Interviewer: The target is ribose-5-phosphate isomerase B from Gemmatimonadota: MAHPGERIPIASDHAGFELKERLRTVLSEMGYSVDDIGTHSTASTDYPDYAHPLSQQVSDGAVQRGVLLCGTGLGMSYVANRYPGVRAAVSWSPEIAALARKHNDANVLVLPARFVSDEDAIAILRTWLETPFEGGRHQGRVAKIEQTNEHGDDTPGSGA

The starting design is a 92-residue minibinder: SERERRREERKNRIRSSAVRAAWLIRYASGERRSPRAAIRYIESVIDSFALEPETKAYFKSQIREAGSDMRRAVEILRRLLERLEELLRELQ

The two are predicted to dock like this:
């Protein structure tokens, strides 16, 4: 079940701006505490500038989950998935969002704003928020994701 | 009212700038392979912040003058974050 009162950061570039504004209302109506990181207009922006702060919050455990939007979702997912512990899932249907939760413990939903309707995006969001992780055999599989990263990176900027 | 809506939108933009400033502090506090490239990146992000043009120009100039001194860049970013938080308190 959703965690009413849970703090949910949401961010988009310009392509996702209008959908983000609609989903802010939906999240608020569902009882979440929405933290809108931007963007705040349709003026052109660089999606990493919005993905980085959100992804860092999820990676640090300051929030449990977040929502990112851009045109295809691909760029947002590239940035988010560079952060340790972040599992960002581009979802274009409620079925994919449900499986991302059930099997992959996805903690960042990425919506491809150019490829989903408002109604579908709302259904995807509700499904993603309300679907619990199943655990069990999936827990061990998810844990292996982090085994490919060095935790003591020698190069500045890695992981930020 | 329309006046209340504009005030809330302004608060939201300032709040999002504060979140992004906090992230820049985290970014600048890490070891940077190229401090000069990091400084240029920080400047570019500040361009999008919800600050008066004069205030924005001031902080960008301070960041630029830090050159490769990332400790000083962090100090400047903390003052920028404090400025954003002050603006939010003024709009309460």
């Amino acid at each position: 079940m959703a965690h009413p009162g849970e703090r949910i950061p949401i961010a988009s570039d310009h392509a996702g701006f209008e959908l983000k504004e609609r989903l802010r209302t939906v999240l608020s109506e569902m009882g979440y505490s929405v933290d809108d990181i931007g963007t705040h207009s349709t003026a052109s922006t660089d999606y990493p500038d919005y993905a980085h702060p959100l992804s860092q919050q999820v990676s640090d455990g300051a929030v449990q989950r977040g929502v990112l939007l851009c045109g295809t979702g691909l760029g947002m997912s590239y940035v988010a998935n560079r952060y340790p512990g972040v599992r960002a899932a581009v979802s274009w249907s409620p079925e994919i969002a449900a499986l991302a939760r059930k099997h992959n413990d996805a903690n960042v939903l990425v919506l491809p704003a150019r490829f989903v309707s408002d109604e579908d995006a709302i259904a995807i969001l509700r499904t993603w928020l309300e679907t619990p992780f199943e655990g069990g055999r999936h827990q061990g599989r998810v844990a292996k994701i982090e085994q490919t990263n060095e935790h003591g990176d020698d190069t500045p900027g890695s992981g930020a | 009212s329309e006046r209340e809506r504009r005030r809330e939108e302004r608060k939201n933009r300032i709040r999002s700038s504060a979140v992004r400033a906090a992230w820049l502090i985290r970014y600048a506090s890490g070891e940077r392979r190229s401090p000069r490239a990091a400084i240029r990146y920080i400047e570019s992000v500040i361009d999008s912040f919800a600050l008066e043009p004069e205030t924005k120009a001031y902080f960008k100039s301070q960041i630029r003058e830090a050159g490769s001194d990332m400790r000083r860049a962090v100090e400047i970013l903390r003052r920028l974050l404090e400025r954003l938080e002050e603006l939010l308190r003024e709009l309460q």

How does it sit?

Designer: All structures and binding effects here come from scoring modelled interfaces, not from measurement. The binder's first helix does most of the work. Asn12 hydrogen-bonds to target Asp36, while Arg13, Ser16, Val19 and Arg20 cover the target loop bearing Ile37 and His40. Further along, Trp23 and Arg26 meet the target helix running through His52 and Asp60. From the binder's second helix, Tyr41 hydrogen-bonds to target Asp49.

Interviewer: The first round swaps Trp23→Phe, Arg26→Leu and Glu31→Gln in the binder. What happens?

Designer: The predicted effect is strongly negative, and no reliable pose emerges. Trp23 rests on target His52, Pro53 and Gln56, and Arg26 forms a salt bridge with target Asp60. A smaller ring and a lost charge could both hurt.

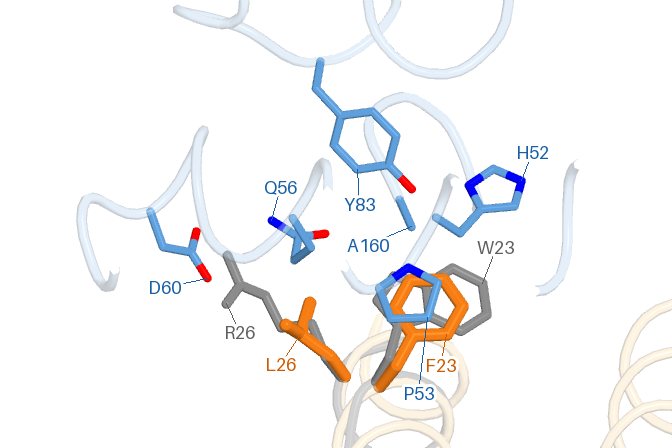
Trp23→Phe and Arg26→Leu near target His52, Pro53, Gln56 and Asp60, with old side chains gray, new ones orange and target residues blue. Here and below, any dashes link polar atoms that lie close in one sampled model; the description keeps to bonds found in a majority of the models.

Interviewer: What about Tyr27→Gly, Glu31→Gln and Tyr41→Trp?

Designer: That is far inferior by the score to the reference, our best design so far, and its placement is uncertain. Tryptophan lacks the hydroxyl Tyr41 offers target Asp49. The other positions have no steady target contact, though glycine may loosen the first helix.

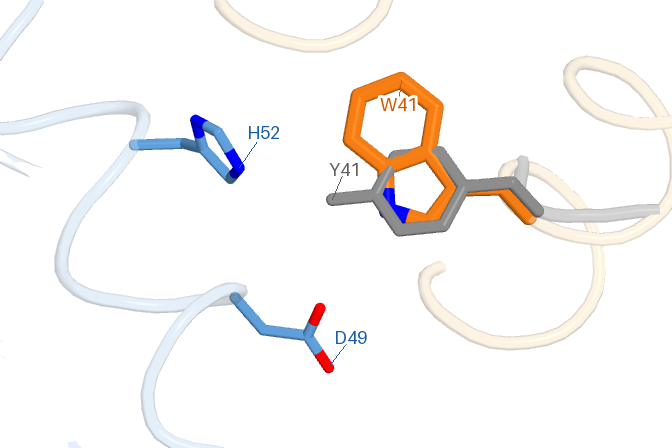
Tyr41→Trp beside target Asp49 and His52.

Interviewer: And Arg13→Lys, Arg26→Gln and Glu31→Val?

Designer: They are predicted to diminish binding sharply, with no dependable docking. Lysine keeps the charge beside target His40, but neutral glutamine cannot replace the salt bridge to target Asp60.

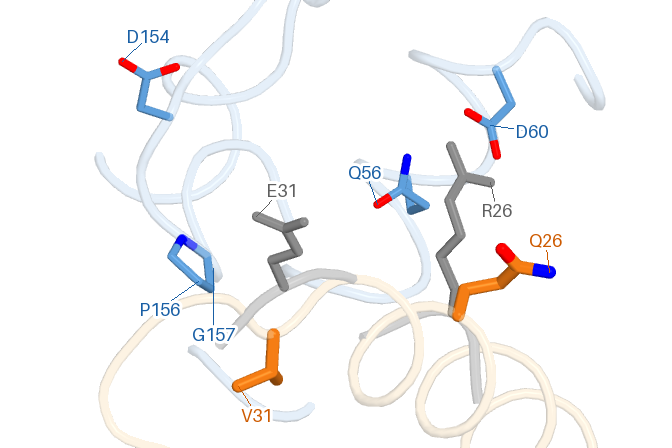
Arg26→Gln and Glu31→Val with target Gln56, Asp60 and Pro156.

Interviewer: How do Arg13→Tyr, Ala22→Ser and Trp23→Tyr fare?

Designer: The variant is much inferior by the score and finds no convincing position. Tyrosine may cover target His52 and Pro53 less fully than tryptophan, but the swap facing target His40 and the one at noncontacting Ala22 cloud the cause.

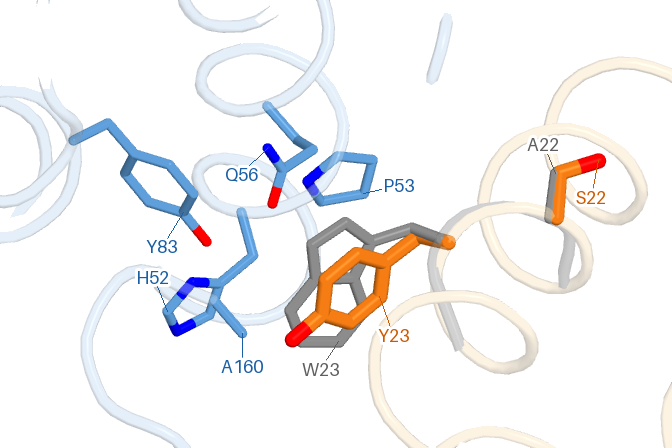
Trp23→Tyr and Ala22→Ser near target His52, Pro53 and Gln56.

Interviewer: Next come Arg13→Ala, Arg26→Gln and Tyr41→Arg.

Designer: The predicted effect is heavily negative, leaving the pose unresolved. Residues touching target His40, Asp60 and Asp49 change together. Alanine offers little surface and glutamine no charge, but no swap can be judged alone.

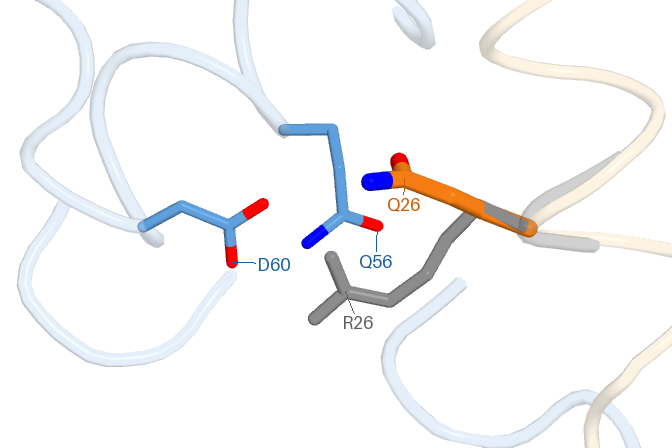
Arg26→Gln beside target Gln56 and Asp60.

Interviewer: What follows from Asn12→Ala, Ser16→Arg and Trp23→Tyr?

Designer: They are predicted to diminish binding greatly, and no trustworthy complex forms. Alanine's side chain cannot hydrogen-bond to target Asp36, and arginine may be too large where Ser16 nestles against target Ile37 and His40.

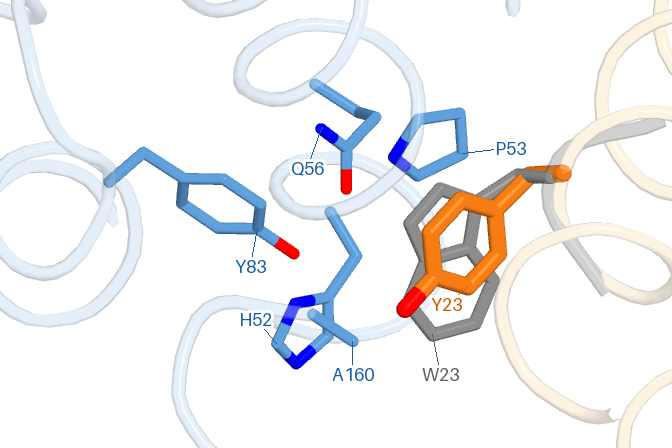
Trp23→Tyr near target His52, Pro53 and Tyr83.

Interviewer: Suppose we take Arg20→Glu, Glu31→Lys and Arg33→Leu.

Designer: By the score that is far inferior, with no settled arrangement. Arg20 lies along target Ile37, Tyr50 and Pro53; glutamate is shorter and would bring negative charge near target Asp49. The swap at Arg33 also alters a residue touching target Pro156.

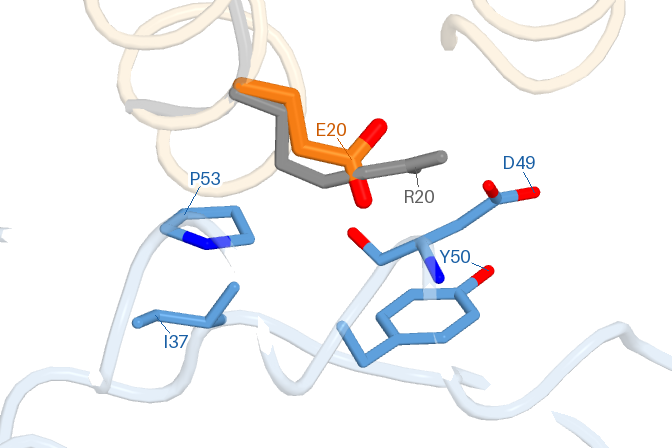
Arg20→Glu among target Ile37, Asp49, Tyr50 and Pro53.

Interviewer: And Val19→Thr, Arg26→Glu and Arg33→Glu?

Designer: A large negative effect is predicted, and the docking is unreliable. Threonine puts a polar group where valine meets hydrophobic target Ile37, while Glu26 would probably repel target Asp60.

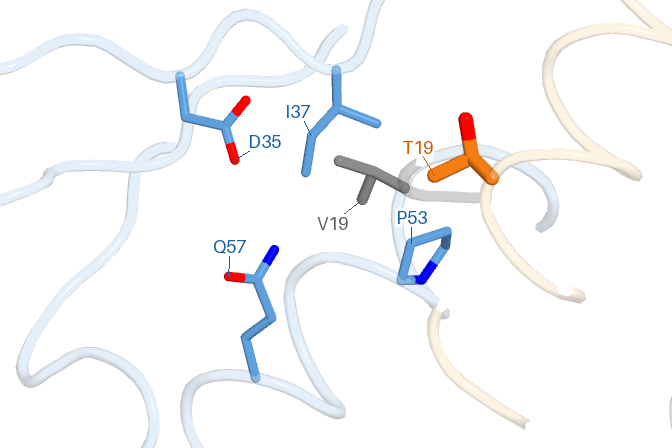
Val19→Thr near target Asp35, Ile37, Pro53 and Gln57.

Interviewer: What do Asn12→Asp, Arg32→Ser and Tyr41→Arg do?

Designer: Together they are predicted to boost binding, making this the new reference. Asp12 trades the hydrogen bond with target Asp36 for a salt bridge with target Arg24. Arg41 turns the hydrogen bond with target Asp49 into a salt bridge, and binder Val45 now touches that aspartate too. Ser32 gives up only a glancing contact. The charge pairs plausibly help, though neither is isolated.

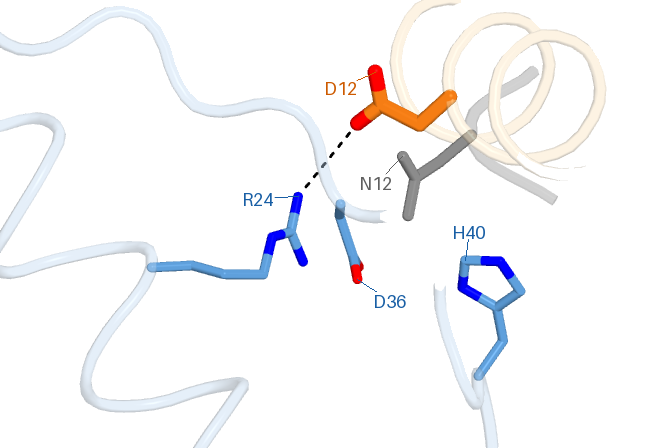
Asn12→Asp with target Arg24, Asp36 and His40.

Interviewer: From there, what about Asp12→Glu, Val19→Phe and Arg41→Trp?

Designer: That is greatly inferior by the score, without a credible pose. Glutamate keeps the charge facing target Arg24, but tryptophan cannot form the salt bridge to target Asp49, and phenylalanine may crowd target Ile37.

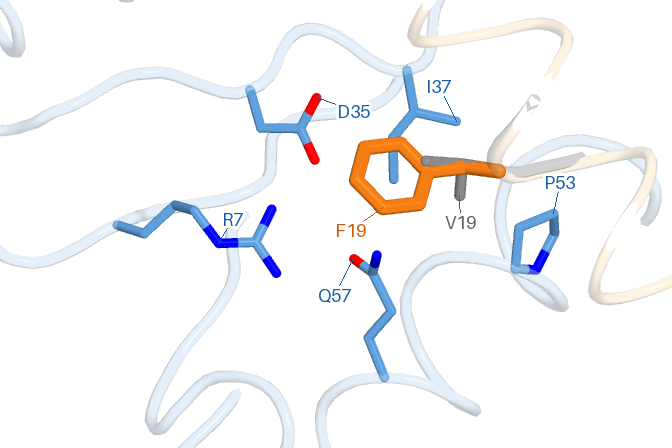
Val19→Phe near target Asp35, Ile37 and Pro53.

Interviewer: Then Asp12→Phe, Arg13→Ile and Ser16→Leu?

Designer: These are predicted to diminish binding severely, and the binder's position becomes uncertain. Hydrophobic side chains can reproduce neither Asp12's pairing with target Arg24 nor Ser16's hydrogen bonds to target His40 and the Ile37 backbone.

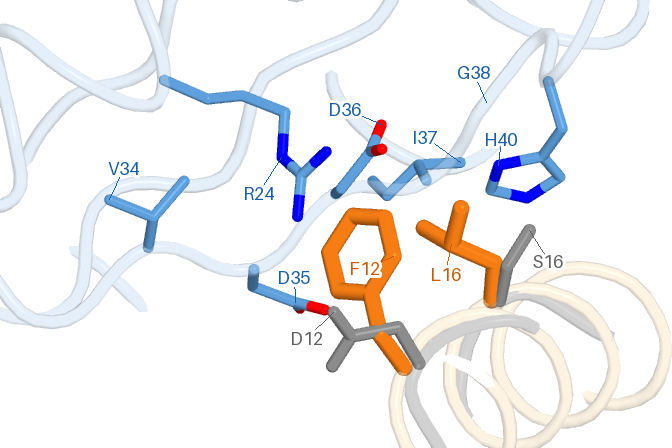
Ser16→Leu and Asp12→Phe near target Arg24, Ile37 and His40.

Interviewer: How about Ser16→Tyr, Arg20→Glu and Arg41→Glu?

Designer: The predicted effect is very negative, with no clear docking. Both glutamates would sit near target Asp49, likely turning attraction into repulsion, and tyrosine brings bulk to serine's close fit against target Ile37.

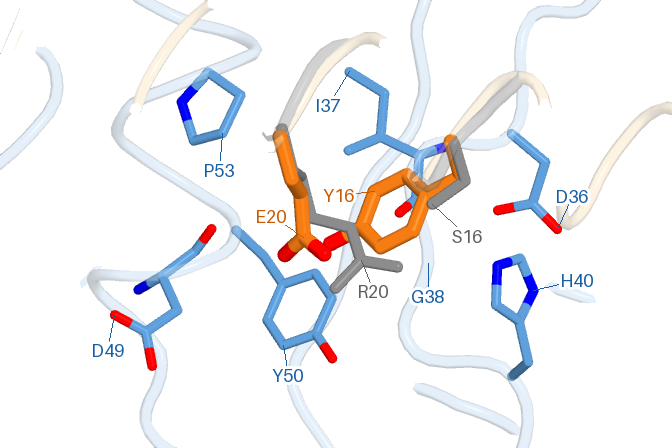
Arg20→Glu and Ser16→Tyr near target Ile37, His40, Asp49 and Tyr50.

Interviewer: And Asp12→Asn, Arg13→Tyr and Arg36→Glu?

Designer: This design is superior by the score and becomes the reference. Asn12 leaves target Arg24 and regains its hydrogen bond to target Asp36. Tyr13 lies against target His40, as arginine did, perhaps suiting that ring better. Binder position 36 has no steady target contact either way, and Ser16 loses its bond to the target backbone, so the contacts do not clearly explain the gain. Tyr13 also appeared in the fourth round, which suggests its companions mattered there.

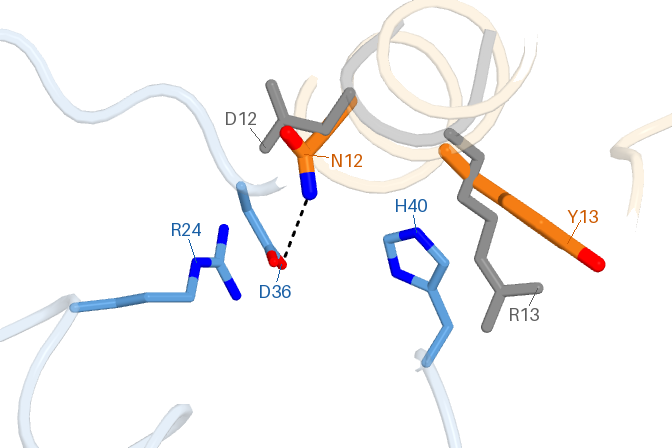
Asp12→Asn and Arg13→Tyr with target Arg24, Asp36 and His40.

Interviewer: What comes of Ser16→Ala, Val19→Ile and Arg26→Gln?

Designer: They are predicted to diminish binding substantially, leaving no reliable pose. Isoleucine only slightly enlarges the side chain against target Ile37, but the other swaps remove the groups that bond to target His40 and Asp60.

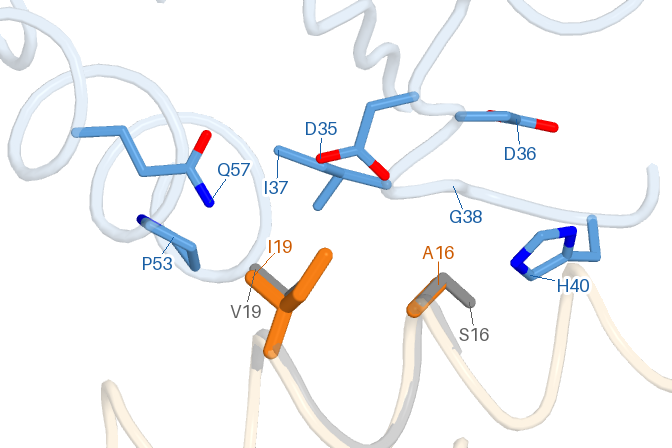
Ser16→Ala and Val19→Ile near target Ile37, His40 and Pro53.

Interviewer: What about Tyr13→Gln, Trp23→Tyr and Arg41→Phe?

Designer: The predicted effect is strongly negative, and the binder docks differently. In the reference, Trp23 covers target His52, Pro53 and Gln56 and hydrogen-bonds to target Tyr83. Tyr23 instead meets target Asp35 and Ile37 and hydrogen-bonds to target Gln57. Phe41 abandons target Asp49 for Pro53 and Gln56, while Gln13 has no steady partner. The swaps may have removed what held the helices in register.

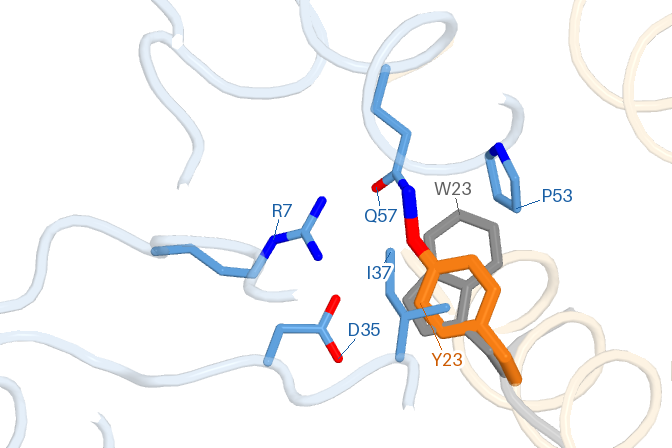
Trp23→Tyr near target Asp35, Ile37 and Gln57, with the old binder laid onto the new pose.

Interviewer: And Tyr13→Gln, Arg41→Phe and Glu65→Arg?

Designer: By the score it is far inferior, with no dependable placement. Glu65 has no steady target contact, so giving up the ring on target His40 and the charge on target Asp49 is the likelier cause, even with Trp23 retained.

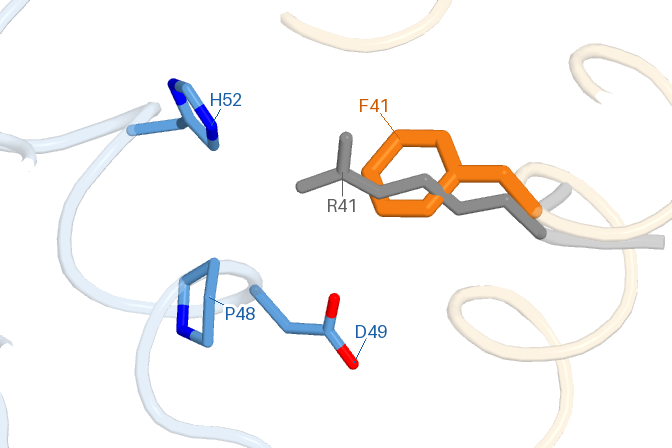
Arg41→Phe beside target Pro48, Asp49 and His52.

Interviewer: Which design is best overall?

Designer: The one from round thirteen, far superior to the start by the score and with a confidently predicted interface. It carries Arg13→Tyr, Arg32→Ser, Arg36→Glu and Tyr41→Arg: SERERRREERKNYIRSSAVRAAWLIRYASGESRSPEAAIRRIESVIDSFALEPETKAYFKSQIREAGSDMRRAVEILRRLLERLEELLRELQ

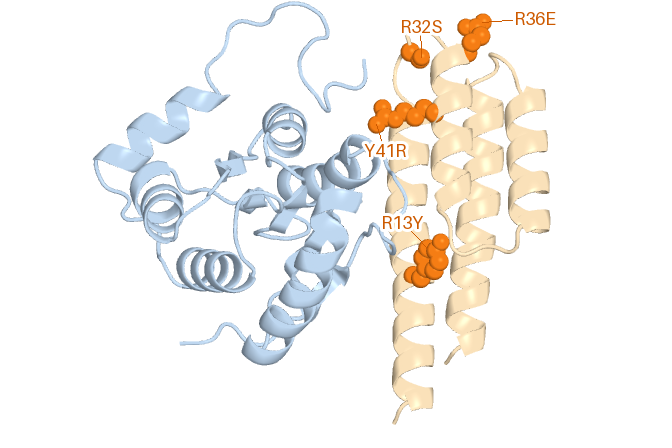
The final complex, with the target pale blue, the binder pale orange and side chains differing from the start as orange spheres.

Interviewer: So what does this target want from a binder?

Designer: The predictions favor a helix with a close, partly polar fit to the target loop: Asn12 bonding to target Asp36, Tyr13 against target His40, small Ser16 bonding to that histidine, and compact Val19 on target Ile37. Long Arg20 spans target Ile37, Tyr50 and Pro53, and Trp23 supplies a broad ring for target His52, Pro53 and Gln56. Positive charges meet the target's aspartates, Arg26 at Asp60 and Arg41 at Asp49, with binder Val45 alongside.

They disfavor replacing serine at binder position 16, smaller rings at 23, losing the charge at 26, and acids at 20 or 41. Since the swaps always come in groups, each of these preferences is an inference.